# Nanobody substitutions against a phage gp6-like head-tail connector protein

The target, a gp6-like head-tail connector protein from Aquitalea: MAAILMLDEIKQQCRIEPDQTEEDDLLQQMEAAAVRACEDKIGGPLLHTPRQLVLSRWPLQGFLLLPTPNAFQVDRVEILQQGVMQEWTSWSARAEPESNALYLYCRQAWPLVDQDSDAIRIRYQAGLAASGEGVPEAVRQWLRFRVATYYQYREQFVSGNVANLGTALVDSLLHAYQFQEVVL

The starting nanobody (VHH): QVQLQESGGGLVQPGGSLTLSCAASGYTFSKYAMGWFRQAPGKENEGVAAILSNGSSTTYADSVKGRFTISRDNAKDTVYLRMNSLKPEDTAIYYCASLELIDGGDFEVKYWGQGTQVTVSS

A model of the two together, with the target as the first chain:
């Protein structure tokens, strides 16, 4: 997976000389850890990533929330009928930007599917940007500060003690990219 | 006894500047990250800026980035917030805070300052 932050910007954040390369592998590991922590807090990928949802049955209501924040496109819906996986096209999808949600709707009714744990496959796309440069600046700032934190306390990071996260000033930068409850 | 004492608040015109100071005592200041927070009347407390213990890295809320600068002087046990291009929406009580690293790389506030009022109005 391509890095979100380049080594040069990491070194600038950490006040490391650009031509000092002895810690490059460690800095890249810290960047990967920061990206993972960010994705865990958001609940979804930063870069555009294909996702698959597998269901045994349709929901009772006429819509389905895709389970990944910042999902933005449904690519294909397949259903199992008479033992054969088939494409089904009588659906629409609608993004709700305020909640960072994507909903799948049936145009008429949900089609009948065989009784199987994998009767429905939905392929969709989620993420904030196509490339690291396109990731929103608030998220990029969060990542830079997290990497700098790991670097400042790098004995803890190298020992593998980086786990579980509380909320601080910086986590408010991620709020806009998480699922939101829409109060009506 | 740990104390964080802010100073430098006051009344200022829109577009003006202020520098807040926070003098720390009663603990080893240089081992802790520091932050500035603010609370406007009727609003939630919000983080404004943070700086790591050695001064190497800073971060800012989107609403103040480019206008505010956090810095620290570990020899004087003091953290600063230089505020430029002030707007009426910057009106709030500003608090400095000592931040403790917790499991996983996040910070929580260990010690709060007493607060200093900043009012931006014509």
């Amino acid at each position: 997976m391509a890095a979100i932050l380049m080594l040069d910007e990491i070194k600038q954040q950490c006040r490391i000389e650009p031509d000092q390369t002895e810690e490059d592998d460690l800095l890249q590991q810290m960047e990967a850890a920061a990206v993972r922590a960010c994705e865990d807090k958001i609940g979804g990928p930063l870069l555009h990533t294909p996702r698959q949802l597998v269901l045994s049955r349709w929901p009772l209501q006429g819509f389905l929330l895709l389970p990944t924040p910042n999902a933005f496109q449904v690519d294909r819906v397949e259903i199992l009928q008479q033992g054969v996986m088939q494409e089904w096209t009588s659906w629409s999808a609608r993004a709700e930007p305020e909640s960072n949600a994507l909903y799948l709707y049936c145009r008429q009714a949900w089609p009948l599917v065989d009784q199987d744990s994998d009767a429905i496959r939905i392929r969709y796309q989620a993420g904030l940007a196509a490339s690291g440069e396109g990731v929103p600046e608030a998220v990029r700032q969060w990542l830079r500060f997290r990497v700098a934190t790991y670097y400042q306390y790098r004995e803890q990071f190298v020992s593998g003690n980086v786990a579980n996260l509380g909320t601080a000033l910086v986590d408010s930068l991620l709020h806009a990219y998480q699922f939101q409850e829409v109060v009506l | 006894q740990v104390q964080l004492q802010e100073s430098g608040g006051g009344l200022v015109q829109p577009g003006g500047s202020l520098t807040l100071s926070c003098a720390a005592s009663g603990y080893t200041f240089s081992k802790y990250a520091m932050g500035w927070f603010r609370q406007a009347p009727g609003k939630e407390n919000e983080g404004v800026a943070a700086i790591l213990s050695n001064g190497s890295s800073t971060t800012y809320a989107d609403s103040v980035k480019g206008r505010f600068t956090i810095s620290r002087d570990n020899a004087k046990d003091t953290v600063y917030l230089r505020m430029n291009s002030l707007k009426p929406e910057d009106t709030a009580i500003y608090y400095c805070a000592s931040l403790e690293l917790i499991d996983g790389g996040d910070f929580e506030v260990k010690y709060w300052g007493q607060g200093t009022q900043v009012t931006v109005s014509s």

The starting binder sat against the target's helix running from Gln141 to Tyr153, and also reached Gln13, Arg15, Lys41 and Leu169. CDR2 and CDR3 made most of the contacts, with some help from the framework. Residues are numbered sequentially along each chain, not by an antibody scheme.

All structures and outcomes here were computed, and no affinity was measured. Each design was built on, and compared with, the best one so far, called the incumbent.

## Thr59Val/Leu101Val

Thr59 in CDR2 hydrogen-bonded to target Gln141 and lay against Phe145, while Leu101 in CDR3 rested on target Tyr153. Replacing both with valine was expected to enhance affinity, and this design became the incumbent.

Val59 gave up the hydrogen bond but nestled among target Phe145, Val170 and Leu173. Val101 touched target Thr149, Tyr153 and Phe157 and paired its backbone with that of Val158. Framework Phe37 also moved from target Leu169 to Leu165. Both valines seemed to suit their largely nonpolar surroundings, though neither was tested alone.

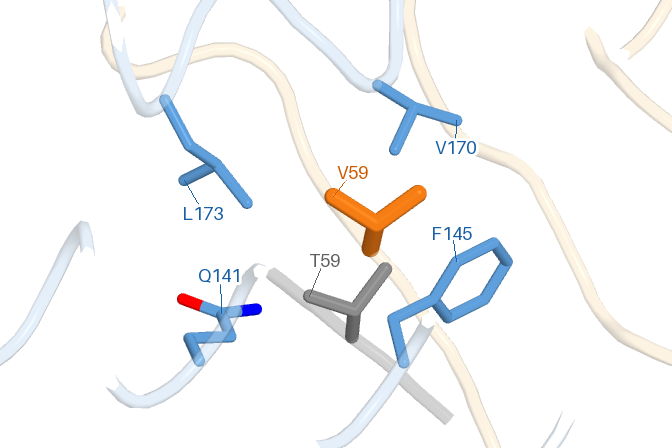
Thr59Val near target Gln141, Phe145, Val170 and Leu173, with the old side chain gray, the new one orange and target residues blue. Here and below, any dashes link polar atoms that lie close in one sampled model; the text goes by what most predictions agree on, which may be fewer bonds.

## Ser56Trp/Asp106Lys

Ser56 in CDR2 touched target Arg15 and hydrogen-bonded to the Gln13 backbone. Asp106 in CDR3 formed salt bridges with target Lys41 and Arg146, although the acidic Asp171 was also close.

The variant was far less likely to bind, by the model, and had no reliable pose. Putting a positive charge beside two basic residues was the obvious suspect, but the bulky tryptophan may have contributed.

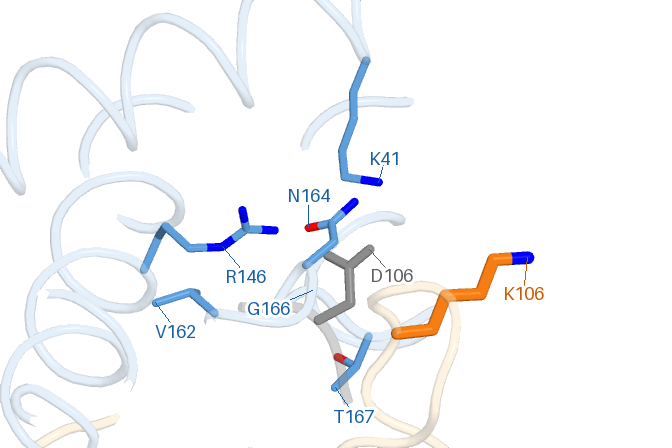
Asp106Lys with target Lys41, Arg146 and Thr167 among its neighbors.

## Leu52Gln/Phe107Lys

Leu52 in CDR2 lay against target Phe145, Ala148 and Thr149. Phe107 in CDR3 shared Phe145 and Thr149 with it and extended to Gly166 and Val170.

This pair was predicted to diminish binding severely, and the binder could not be placed with confidence. Both substitutions brought polar groups onto the same hydrophobic patch, where shedding water would probably be costly.

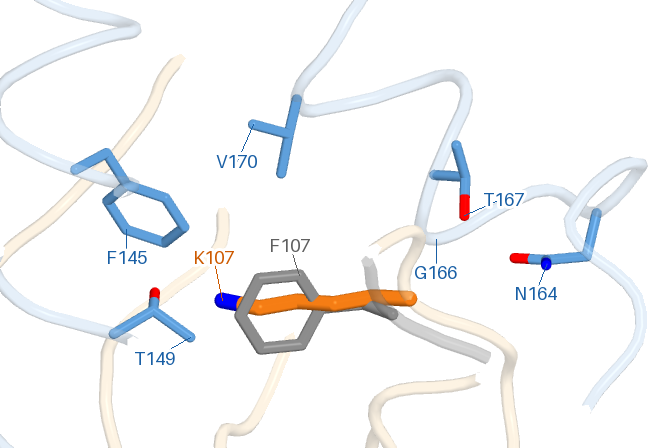
Phe107Lys, laid onto the incumbent's pose, near target Phe145, Thr149, Gly166 and Val170.

## Ser53Asp/Gly104Ser

Ser53 in CDR2 hydrogen-bonded to target Gln152 and Tyr153 through both side chain and backbone. The backbone of Gly104 in CDR3 bonded to target Arg146 and Tyr150. The design came out behind in the prediction.

Asp53 kept only part of the serine's network, losing the side-chain bond to Tyr153, and Ser104 held Arg146 but not Tyr150. Either loss could have accounted for the decline.

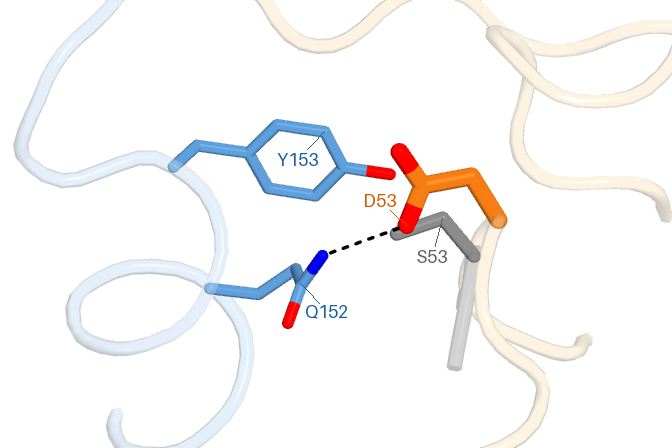
Ser53Asp beside target Gln152 and Tyr153.

## Ala33Met/Asn54Ser/Leu99Thr

Ala33 in CDR1 made a backbone hydrogen bond to target Tyr153, and Asn54 in CDR2 bonded to target Arg15 and Gln152. Leu99 in CDR3 had no persistent target contact. Together, the substitutions were expected to reduce affinity.

The pose shifted: Met33 reached target Phe145 but lost the Tyr153 bond, Ser54 retained only Gln152, and the framework left target Leu165. Thr99 remained out of contact. The longer methionine may have nudged the binder, though it was not tested separately.

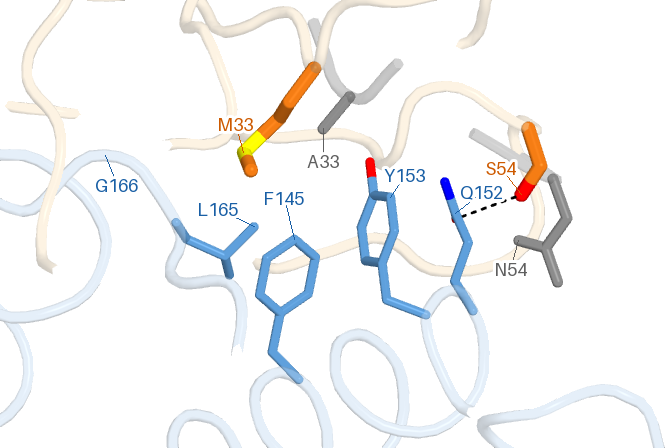
Asn54Ser and Ala33Met with target Phe145, Gln152, Tyr153, Leu165 and Gly166.

## Gly105Leu

Gly105 in CDR3 hydrogen-bonded through its backbone to target Arg146. With leucine there, the design fell far behind in the prediction.

Leu105 found target Tyr150, Gln156 and Phe157, but the Arg146 bond disappeared and the binder moved, giving up the Ala33 bond to target Tyr153 and the framework contacts with Leu165. The loop probably needed glycine's small size or backbone freedom more than it needed extra packing.

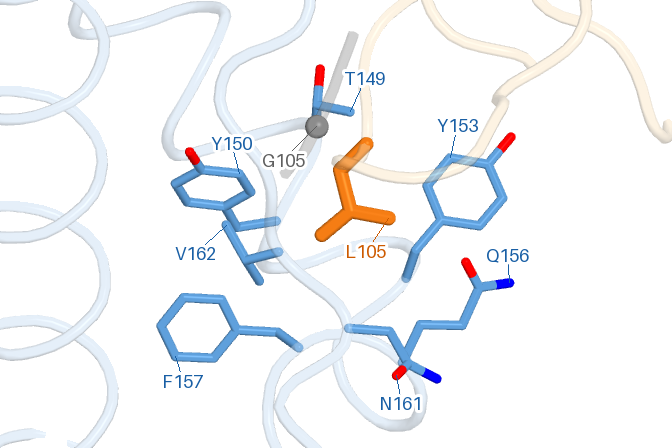
Gly105Leu near target Tyr150, Gln156 and Phe157.

## Ala50Tyr

Ala50 in CDR2 only grazed target Phe145 and Leu169. Tyrosine here was predicted to boost binding, and the design took over as incumbent.

Tyr50 settled against target Gly166, Leu169 and Val170 and hydrogen-bonded to the Gly166 backbone. Binder Val59 also picked up target Leu169. The ring apparently filled space that alanine had left empty, with a polar partner available for its hydroxyl.

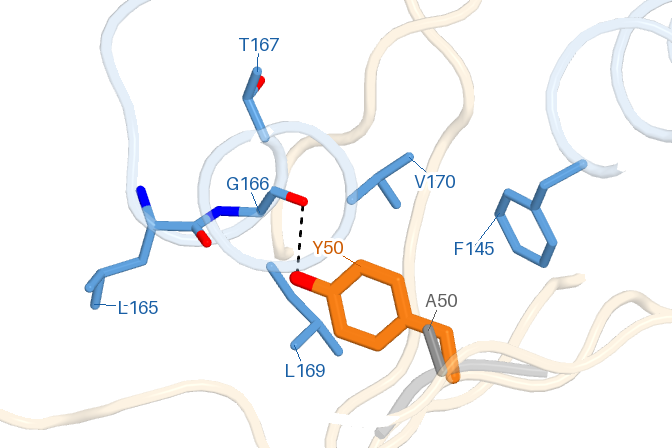
Ala50Tyr with target Phe145, Gly166, Leu169 and Val170.

## Val101Leu/Phe107Tyr

Val101 sat against target Thr149, Tyr153 and Phe157, while Phe107 covered the patch around target Phe145 and Val170. Conservative as both substitutions looked, they were expected to reduce affinity sharply.

No dependable pose emerged. A tyrosine hydroxyl may have been hard to bury at 107, and leucine may have fitted less well at 101, but the effects could not be separated.

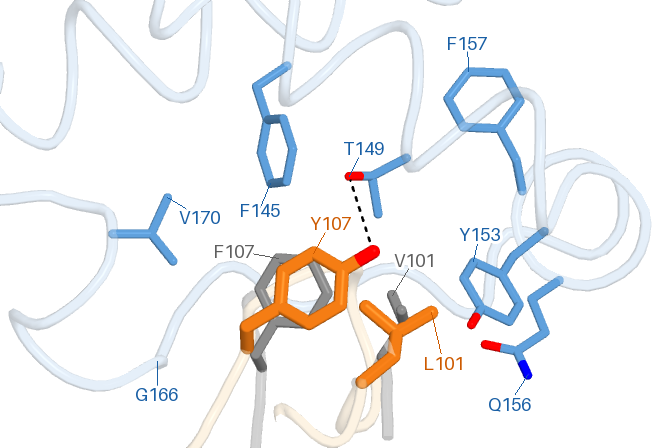
Phe107Tyr and Val101Leu near target Phe145, Thr149, Tyr153, Phe157 and Val170.

## Ser56Lys/Asp103Glu/Glu108Lys

Ser56 touched target Arg15. In CDR3, Asp103 paired its backbone with target Val158, and Glu108 brushed the stretch from target Gly160 to Gly166. The model rated this design more likely to bind, making it the new incumbent.

Lys56 lay along target Gln12 as well as Arg15, Glu103 kept the backbone pairing, and Lys108 stayed peripheral. A few CDR2 contacts with target Gln152 and Gly166 lapsed. Lysine's longer reach at 56 may have helped, but the contacts did not clearly explain the gain or single out one substitution.

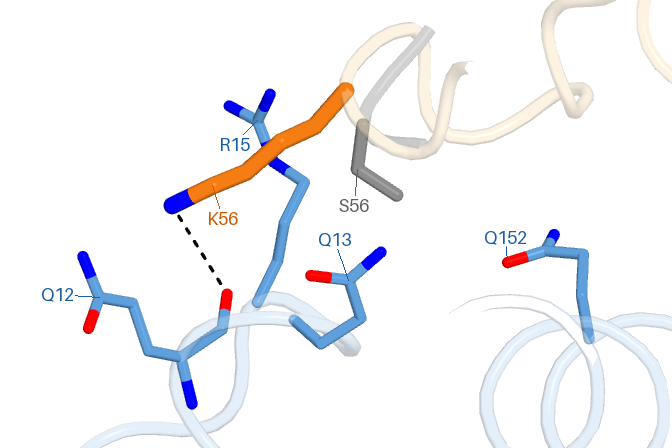
Ser56Lys near target Gln12, Gln13, Arg15 and Gln152.

## Ala33Phe/Leu52Met/Phe107Ser

Ala33 still bonded to target Tyr153, while Leu52 and Phe107 both pressed on target Phe145 and Thr149. This combination was predicted to diminish binding greatly, leaving no trustworthy pose.

Serine could hardly have covered the surface that the Phe107 ring did. Added bulk at 33 and a more flexible chain at 52 were also possible causes.

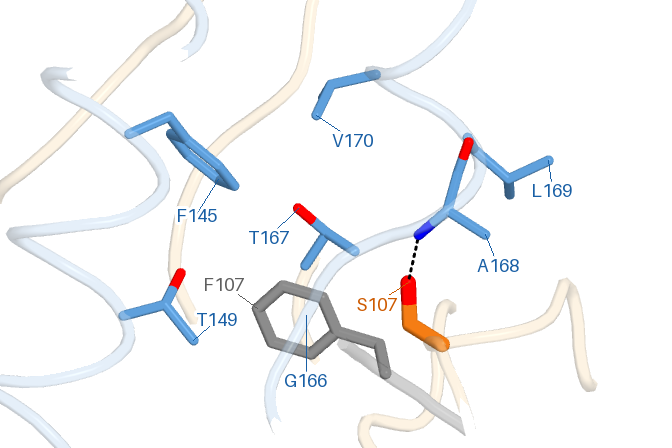
Phe107Ser with target Phe145, Thr149, Gly166 and Val170.

## Ile102Gly

Ile102 in CDR3 touched target Val162. Removing its side chain made the design much less likely to bind, by the model.

Gly102 had no lasting target contact, and binder Leu52 and Ser53 lost interactions with target Tyr153 as Ser53 gained some with Gln152. Beyond supplying a hydrophobic contact, isoleucine may have stiffened the loop between the residues that paired with target Val158.

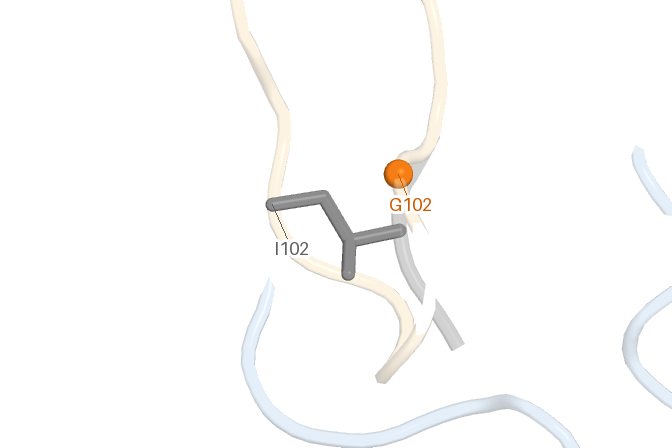
Ile102Gly, with the old binder laid onto the new pose and no target residue close enough to draw.

## Val101Ile

Val101 combined its contacts on target Thr149, Tyr153 and Phe157 with a backbone bond to Val158. Isoleucine, just one carbon larger, came out far behind in the prediction.

Ile101 kept Thr149 and Tyr153 but lost both Phe157 and the Val158 bond. That suggested a snug site where even a little extra volume could disturb the target's adjoining loop.

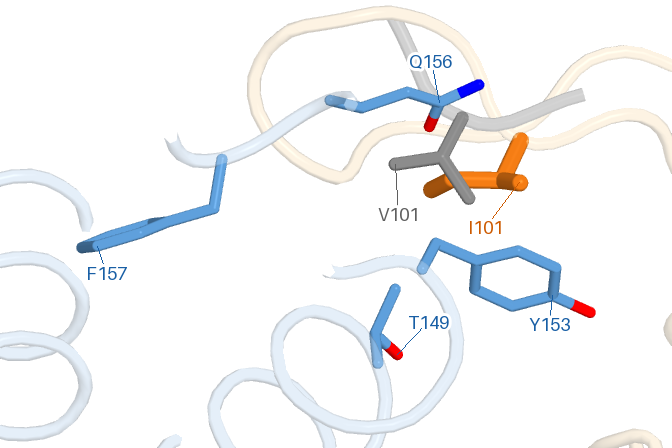
Val101Ile among target Thr149, Tyr153, Gln156 and Phe157.

## Asp106Arg

Asp106 remained salt-bridged to target Lys41 and Arg146, with Asp171 nearby. Arginine in its place was expected to reduce affinity drastically.

As with the earlier lysine, the model found no convincing pose, and this time the charge reversal stood alone. Attraction to the two basic residues appeared to matter more than repulsion from Asp171, although arginine's size could also have hurt.

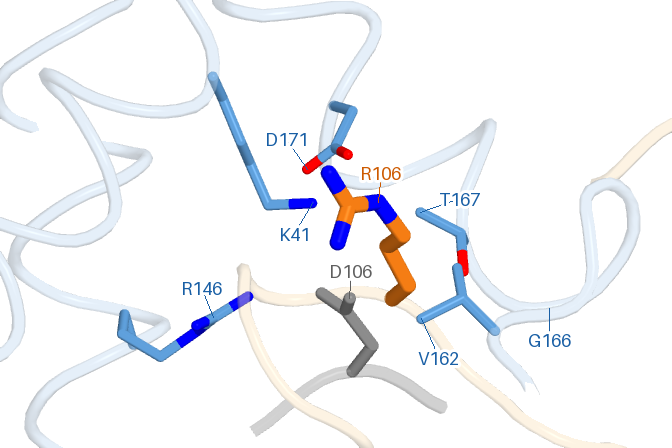
Asp106Arg, laid onto the incumbent's pose, near target Lys41, Arg146 and Asp171.

## Gly105Leu/Lys108Thr

In this incumbent, Gly105 only skimmed target Arg146, Thr149, Tyr150 and Phe157, and Lys108 was in faint contact with target Ala163 and Gly166. The pair was predicted to diminish binding by a wide margin.

Leu105 made only a glancing contact with target Ala163, and Thr108 made none that lasted. The pose shifted again, costing Tyr50 its bond to target Gly166 and Ala33 its bond to Tyr153. Since Gly105Leu had already done similar harm alone, it was the likelier cause.

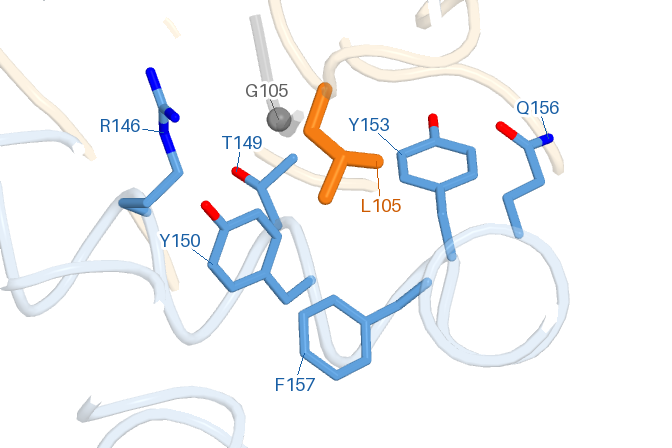
Gly105Leu with target Arg146, Thr149, Tyr150 and Phe157.

## Tyr50Ala/Lys56Ser/Val101Leu

These substitutions restored starting residues. Tyr50 had engaged target Gly166, Leu169 and Val170, Lys56 had touched Gln12 and Arg15, and Val101 had occupied the site by Tyr153. The design was far less likely to bind, by the model.

Ala50 lost the tyrosine's packing and hydrogen bond, and Ser56 no longer reached Gln12. Leu101 kept all of valine's contacts, so they offered no evidence against leucine. Losing Tyr50, which had helped on its own, probably explained part of the drop.

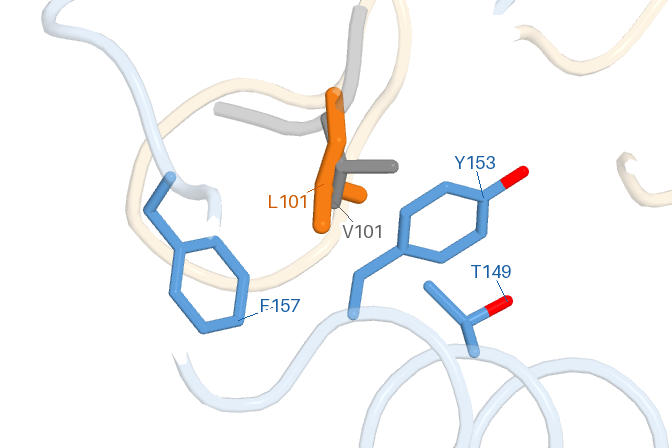
Val101Leu against target Thr149, Tyr153 and Phe157.

## Tyr32Asp/Met34Val/Asn54Asp

In CDR1, Tyr32 scarcely met target Tyr153, and Met34 had no steady contact. The backbone of Asn54 bonded to target Arg15. The design came out about level in the prediction, so the incumbent stayed.

Asp32 and Val34 were as uninvolved as their predecessors, while Asp54 exchanged the Arg15 bond for bonds to target Gln152. One polar contact may simply have compensated for another.

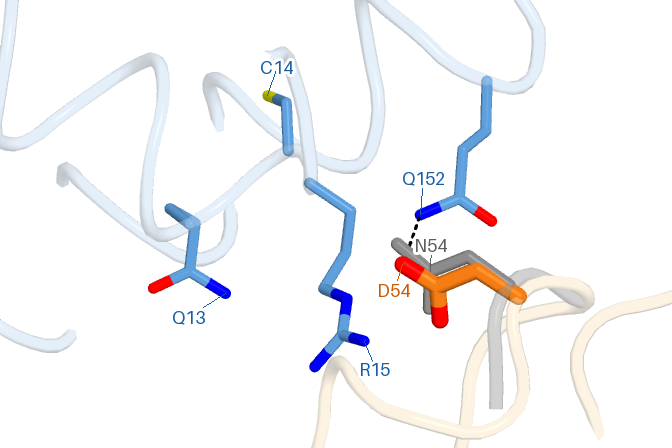
Asn54Asp near target Gln13, Arg15 and Gln152.

## The final design and the target's preferences

The best design overall carried Ala50Tyr/Ser56Lys/Thr59Val/Leu101Val/Asp103Glu/Glu108Lys. It came out far ahead of the start in the prediction, with a confidently modelled interface.

Its sequence: QVQLQESGGGLVQPGGSLTLSCAASGYTFSKYAMGWFRQAPGKENEGVAYILSNGKSTVYADSVKGRFTISRDNAKDTVYLRMNSLKPEDTAIYYCASLEVIEGGDFKVKYWGQGTQVTVSS

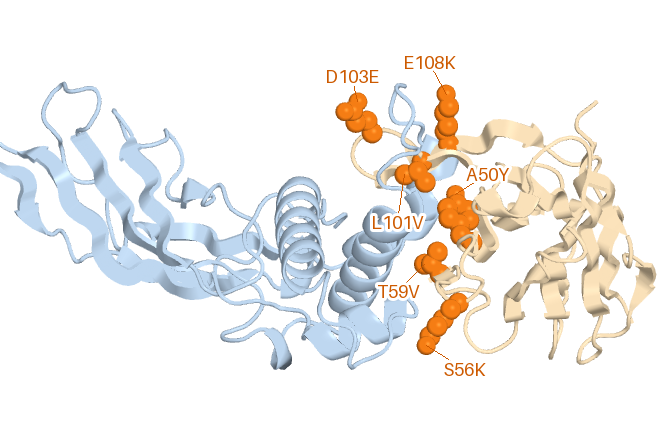
The final complex, with the target pale blue, the binder pale orange and side chains that differ from the start as orange spheres.

The predictions favored hydrophobic coverage of target Phe145, Thr149, Leu169 and Val170, shared among binder Tyr50, Leu52, Val59 and Phe107. Tyr50 had the most direct support, since Leu52, Val59 and Phe107 were only ever changed in combination.

In CDR3, they favored a compact valine at 101, a hydrophobic side chain at 102, glycine at 105 and an acid at 106 facing target Lys41 and Arg146. The backbones at 101 and 103 paired with target Val158. Ala33, Ser53 and Gly104 supplied further hydrogen bonds, and designs that enlarged them fared worse, though always alongside other substitutions. Positions 32, 34 and 54 appeared more forgiving.

By the model, the things to avoid were a positive charge at 106, leucine at 105, isoleucine at 101 and glycine at 102, and probably any polar replacement for Phe107.